An arginine on a helix of glutamyl-tRNA(Gln) amidotransferase subunit E offers a binder two things at once: a charged tip for carboxylates and a long stem for hydrophobic side chains. This bacterial protein is our target, and the binder is a 77-residue miniprotein. Every structure and outcome here is computed, and none is measured.

Target sequence: MSIIKDTIKAAMKEAMRAKEKERLSTIRMIQAEFKRIEVDERIEIDDERVLVVLDKMSKQRRDSMSQFQDAGRDELAAKEQADLDVIQSFLPAQLTADEIDQIVAQAITDSGAASMQDMGKVMAIVKPQIQGRADAGAVSGIVKAKLNA

Starting binder: MDLAVEMRLRGYRRELAFMAGTSQRGSPEFRELERQVRILDRMMERGASEEEAKEVFERLEDLLDKLFVAYVVAEEQ

Predicted structure:
């Protein structure tokens, strides 16, 4: 049972009625990815797995967007941004840099972390708070920077 | 090699696989979707540009819209 998956299905019907072709195309891509996973792994996707999938798709779009921007292909980058906007509309509100900084600082304090040896302890506190709301790779880089400072 | 063609082909292959798992697999629109994906495969192998593939992209989008409408209608029944 996935509430987010049901929300996406409802959004697909709305996009069809409103003839929003670009939004519909992105929702089709999301639905296809869910179906692929359900078939390949022989599971029914729940909300936790939907968040993991949407996070991965978001990262892929950000990576592609950067590649297109670096290549001077702004039209292609804009398409990736539009896809990203749709995907992110189904995720919980994204954390700001200030919110991430506060979460990391508190996790370092709560864990008593003093060095890179404590990285795992910090990330164990941070990960549940950022799932679906921030790029874990970017956040781990912030933790590393703070522990080395 | 055109990155836009490659990325779009990957996406269309995903949507084809999605449709293959639905009641739409036997439809004439599904067979035409398969055919257009094969055409795009061959175009990518030749190094076709995004402009050269434009009409195939338009046909694929139209077919997918029709198939998804039919899929949603079937699921509501």
């Amino acid at each position: 049972m996935s509430i987010i998956k049901d929300t996406i299905k409802a959004a697909m019907k709305e996009a069809m009625r409103a003839k929003e072709k670009e939004r519909l195309s992105t929702i089709r891509m999301i639905q296809a990815e869910f179906k692929r996973i359900e078939v390949d792994e022989r599971i029914e996707i729940d909300d936790e797995r939907v968040l993991v999938v949407l996070d991965k798709m978001s990262k892929q779009r950000r990576d592609s967007m950067s590649q297109f921007q670096d290549a001077g292909r702004d039209e292609l980058a804009a398409k990736e941004q539009a896809d990203l906007d749709v995907i992110q509309s189904f995720l919980p509100a994204q954390l700001t840099a200030d919110e991430i900084d506060q979460i990391v600082a508190q996790a370092i304090t709560d864990s008593g972390a003093a060095s890179m040896q404590d990285m795992g302890k910090v990330m164990a506190i941070v990960k549940p708070q950022i799932q679906g709301r921030a790029d874990a790779g970017a956040v781990s880089g912030i933790v590393k920077a703070k522990l080395n400072a | 090699m055109d990155l836009a063609v490659e990325m779009r082909l990957r996406g269309y292959r995903r949507e084809l696989a999605f449709m293959a798992g639905t009641s739409q697999r036997g439809s004439p629109e599904f067979r035409e979707l398969e055919r257009q994906v094969r055409i795009l495969d061959r175009m990518m192998e030749r190094g076709a540009s995004e402009e050269e593939a434009k009409e195939v992209f338009e046909r694929l989008e139209d077919l997918l819209d029709k198939l998804f409408v039919a899929y949603v209608v079937a699921e509501e029944q």

That arginine, Arg28, begins surrounded by the binder's Glu15, Glu61, Leu64, Asp65 and Phe68, from helices 1 and 3. Each candidate is built on the best design so far, the baseline, and compared with it.

The first candidate, Met7Glu + Val69Glu, is predicted to enhance affinity. On helix 1, Met7 lies against the target's Phe68, whereas Glu7 forms a salt bridge with target Arg61, despite the like charge of target Glu80 nearby. On helix 3, position 69 touches the target's Met16 either way. This comparison cannot divide the credit, and both substitutions enter the baseline.

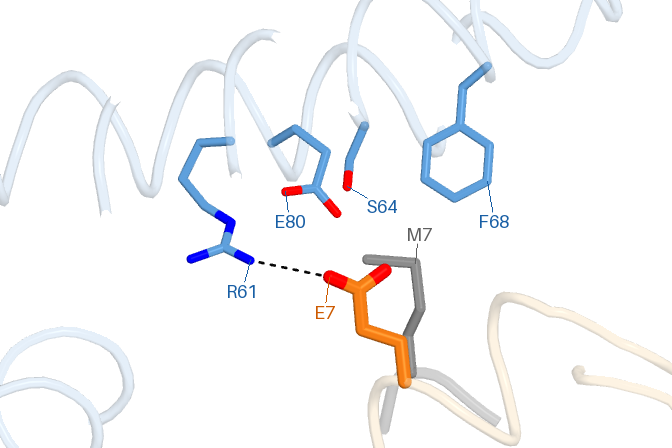
Met7Glu, with the old side chain in gray, the new one in orange, and target Arg61, Ser64, Phe68 and Glu80 in blue. Each close-up shows one of several predicted models, with close polar atoms joined by dashes; the text goes by what most predictions agree on, which may be fewer bonds.

The model suggests that Arg14Gly + Glu76Phe leaves affinity far lower than before. The pair removes two salt bridges, Arg14 to target Glu33 and Glu76 to target Lys13, and the binder can no longer be placed reliably. Glycine may also loosen helix 1, but either substitution could be responsible. Neither is kept.

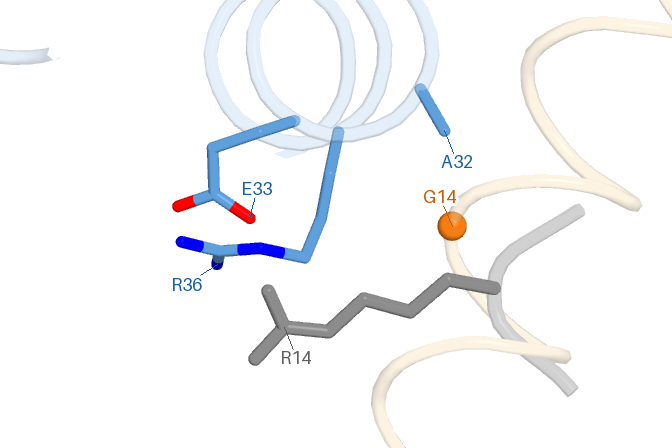
Arg14Gly beside target Ala32, Glu33 and Arg36.

The Asp65Thr variant is predicted to bind far better, and becomes the baseline. Asp65, on helix 3, pairs with the target's Lys21 and Arg28 and rests on its Leu24, while threonine only grazes Leu24 and Arg28. Elsewhere, binder Leu3 gains contact with target Gln67 and Phe68. Why giving up salt bridges should help is unclear. Perhaps a neutral residue relieves a crowd of carboxylates around Arg28.

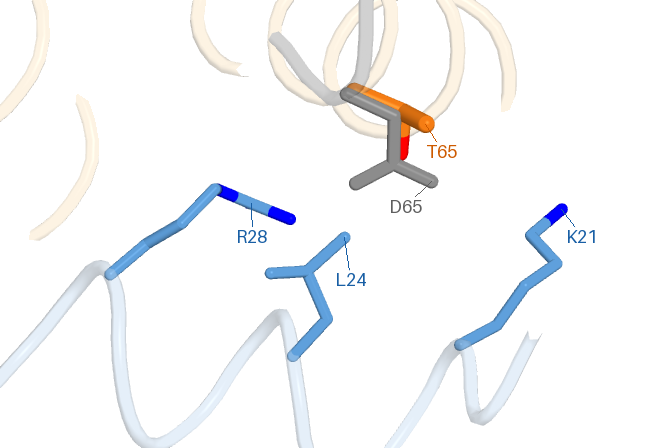
Asp65Thr with target Lys21, Leu24 and Arg28.

Against Glu61Asp, the baseline is expected to remain the better binder by far. Glu61, on helix 3, makes a hydrogen bond to target Ser25 and a salt bridge to target Arg28; with aspartate, no dependable binding arrangement emerges. The charge is the same but the chain is one carbon shorter, which suggests that reach matters.

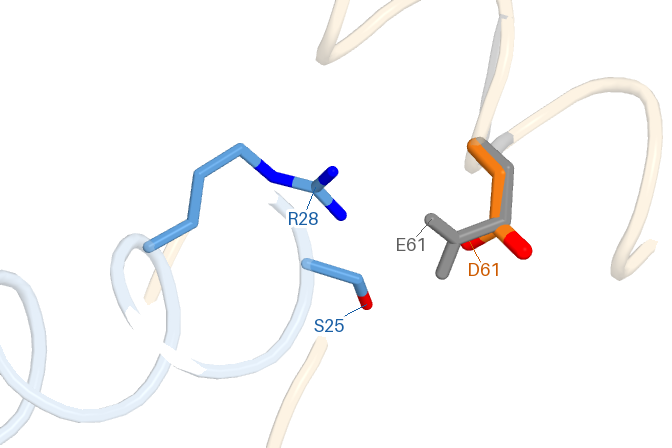
Glu61Asp, laid onto the earlier design's pose, with target Ser25 and Arg28.

Glu50Tyr is computed to be affinity-enhancing and is carried forward. In the baseline, this helix 3 glutamate leans on the target's Leu76, and tyrosine keeps that partner. An aromatic ring is probably a better neighbor for leucine than a side chain ending in a charge.

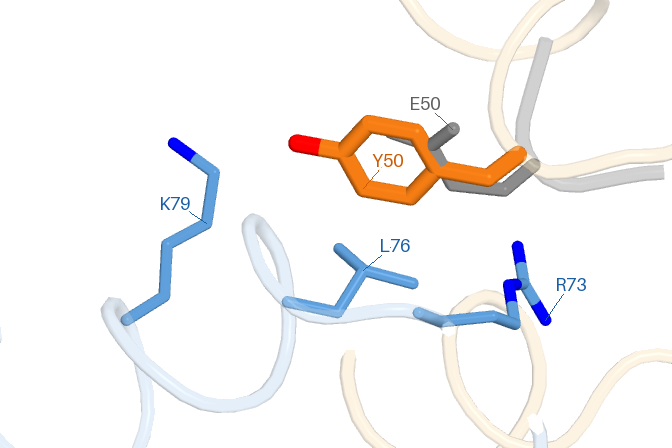
Glu50Tyr near target Arg73, Leu76 and Lys79.

According to the model, Glu76Asp leaves affinity about where it was, so Glu76 stays. Both acids reach the target's Lys13 from the end of helix 3. Shortening seems tolerable here, possibly because the flexible lysine can adjust.

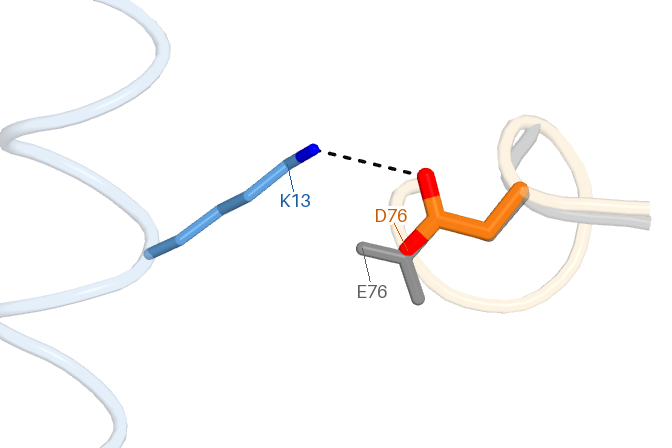
Glu76Asp and target Lys13.

For the Arg8Lys variant, predicted binding is essentially no different. Arg8, on helix 1, sits near the like-charged target Lys79, while lysine finds no lasting partner. Binder Arg14 gains contact with target Arg36, and binder Glu7 loses its bridge to target Arg61. These shifts may cancel or simply matter little. Arg8 stays.

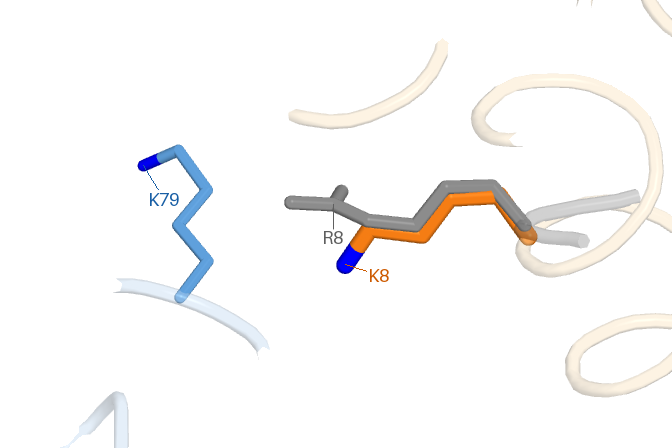
Arg8Lys beside target Lys79.

If Tyr50His is made, the baseline is expected to be roughly matched, so tyrosine remains. Histidine also rests on target Leu76, and binder Arg14 again picks up target Arg36. Either ring appears able to cover the leucine.

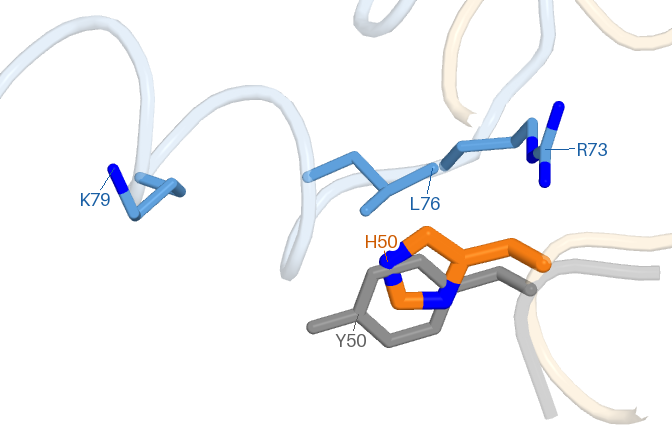
Tyr50His with target Arg73, Leu76 and Lys79.

Glu61Phe is predicted to reduce affinity sharply and is dropped. The ring lies against the target's Lys21, Glu22 and Ser25, but cannot reproduce glutamate's hydrogen bond or its bridge to Arg28. Binder Asp62 also loses a salt bridge to Lys21. New packing, from binder Arg14 to target Glu33 and binder Val72 to target Met12, apparently cannot compensate. With the aspartate result, this suggests that position 61 needs both charge and length.

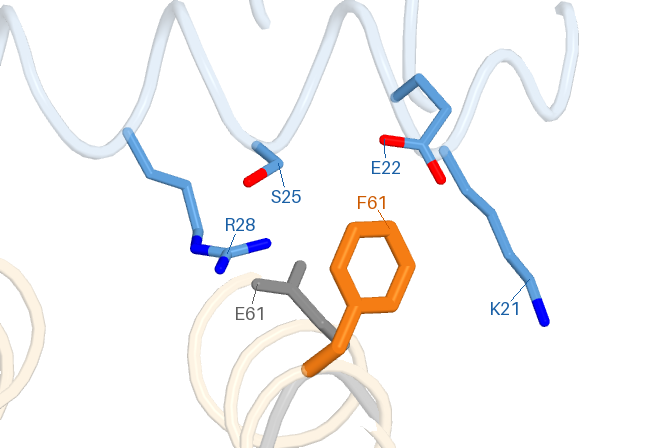
Glu61Phe among target Lys21, Glu22, Ser25 and Arg28.

The model suggests that Phe68Trp leaves affinity about level, and the binder keeps phenylalanine. Both rings reach from helix 3 to the target's Met12 and Arg28. The larger tryptophan also touches target Gln31, but binder Phe18 loses its contact with that residue, so one ring may merely take over from another.

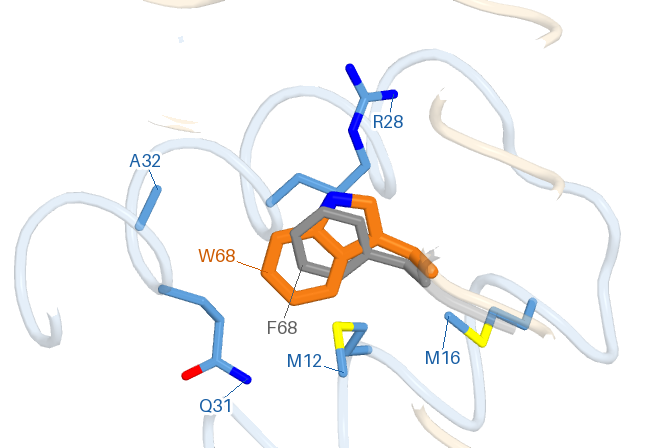
Phe68Trp with target Met12, Met16, Arg28, Gln31 and Ala32.

The Glu15Gln + Gln24Leu variant is computed to bind much as before, and neither substitution is adopted. On helix 1, Gln15 trades the salt bridge with target Arg28 for a hydrogen bond, still lies along that arginine, and adds target Met29. The binder's loop residue 24 has no stable contact in either form, and its Asp62 loses target Lys21. A neutral polar residue may suffice at position 15, though it is not tested alone.

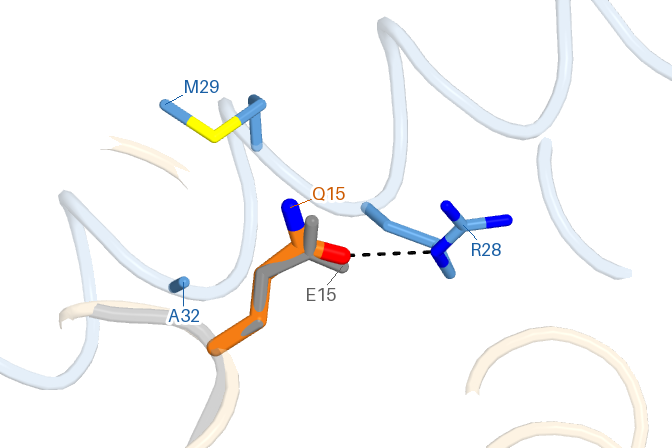
Glu15Gln beside target Arg28, Met29 and Ala32.

Faced with Val72Trp, the baseline remains the better predicted binder. Valine, late in helix 3, sits against the target's Lys13 and Met16. Tryptophan keeps both and extends to target Lys9 and Met12, so lost contacts do not explain the decline. The bulky ring may be hard to accommodate between the helices.

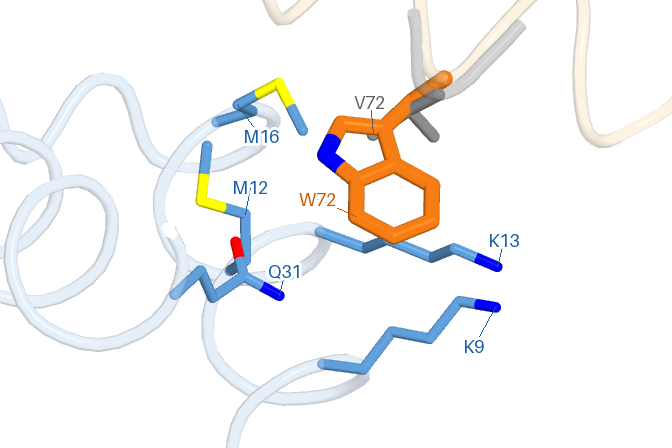
Val72Trp among target Lys9, Met12, Lys13, Met16 and Gln31.

Glu69Val, which reverses half of the first candidate, is modelled as affinity-reducing, so Glu69 stays. Both residues touch target Met16, and the variant even adds packing between binder Arg14 and target Arg36 and a salt bridge between binder Glu51 and target Arg73. Glu69 thus contributes in its own right in this baseline, though the contacts do not show why. Its charge may suit this lysine-rich stretch of the target.

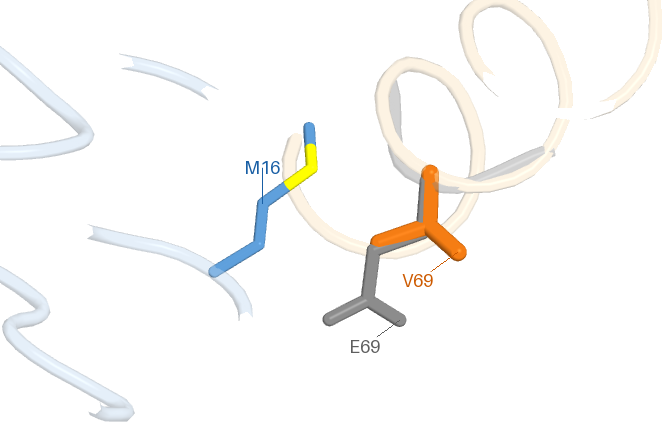
Glu69Val and target Met16.

Leu3Pro leaves predicted affinity roughly unchanged and is not taken up. Leucine rests on the target's Gln67 and Phe68, whereas proline only brushes target Phe68 and Arg73. Proline is often tolerated in a helix's first turn, as here in helix 1, and the leucine's close packing appears dispensable.

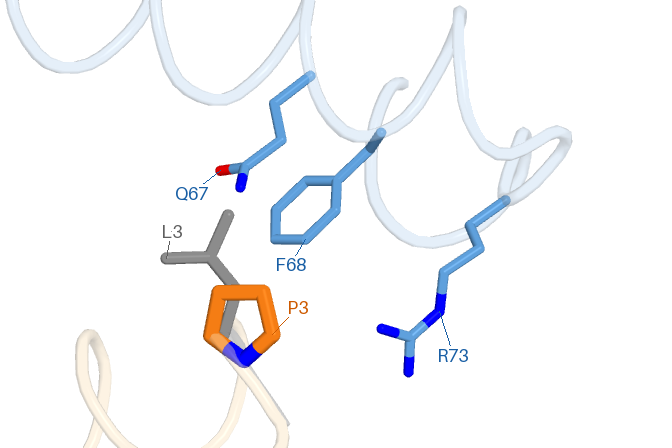
Leu3Pro near target Gln67, Phe68 and Arg73.

For Ala4Phe, one residue along, the modelled interface binds about as well, and alanine stays. Phenylalanine retains target Phe68 and Leu76 and adds target Lys79. Binder Arg8 gains a bridge to target Asp83 but approaches the like-charged target Arg61, while binder Arg14 meets target Arg36. There seems to be room for a ring, but no net reward.

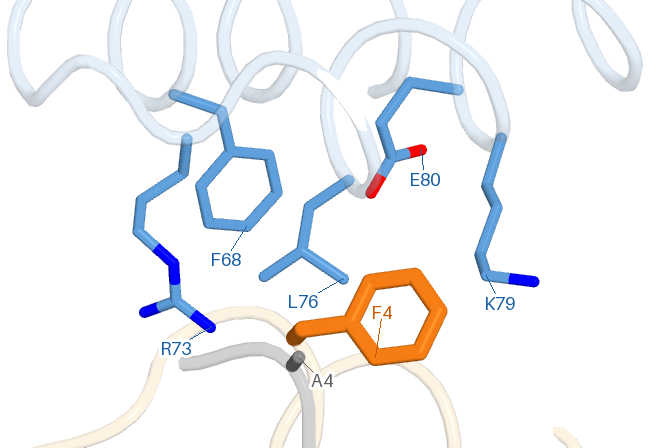
Ala4Phe with target Phe68, Arg73, Leu76, Lys79 and Glu80.

If Leu64Met goes ahead, the baseline is expected to be the better binder, so leucine is retained. Both side chains reach from helix 3 to lie against target Arg28, while binder Val72 exchanges target Lys13 for Met12. The contacts offer no clear cause; branched leucine may support the arginine's stem more firmly than flexible methionine.

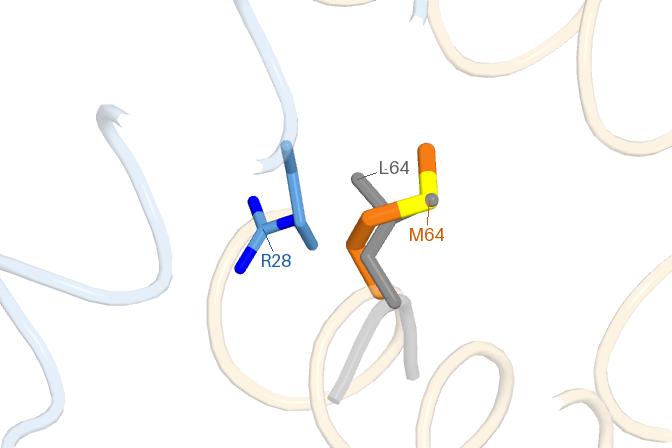
Leu64Met against target Arg28.

The best design overall carries Met7Glu + Glu50Tyr + Asp65Thr + Val69Glu. It is predicted to bind far better than the starting binder, with a confidently modelled interface.

Final binder: MDLAVEERLRGYRRELAFMAGTSQRGSPEFRELERQVRILDRMMERGASYEEAKEVFERLEDLLTKLFEAYVVAEEQ

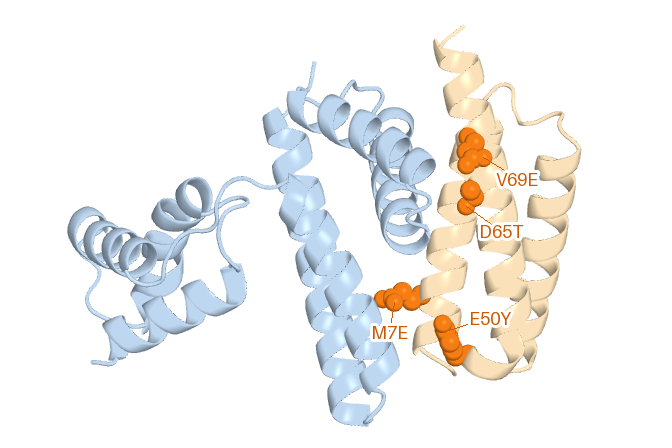
The final complex, with the target in pale blue, the binder in pale orange, and side chains that differ from the start as orange spheres.

The predictions favor a binder organized around target Arg28: a full-length glutamate at 61 for its charge and for target Ser25, leucine at 64 and an aromatic ring at 68 alongside it, and threonine rather than another aspartate at 65. They also favor glutamate over valine at binder position 69, compact valine at 72, and a ring at 50 against target Leu76. An acid of either length at 76 serves target Lys13. On helix 1, Glu7 and Arg14 face complementary charges, though neither is tested alone, while positions 3, 4 and 8 tolerate the substitutions tried. The changes to avoid are shortening Glu61 or replacing it with a hydrophobic ring, removing the Arg14 and Glu76 bridges together, and placing methionine at 64 or tryptophan at 72. On this surface, touching more target residues does not by itself improve predicted binding.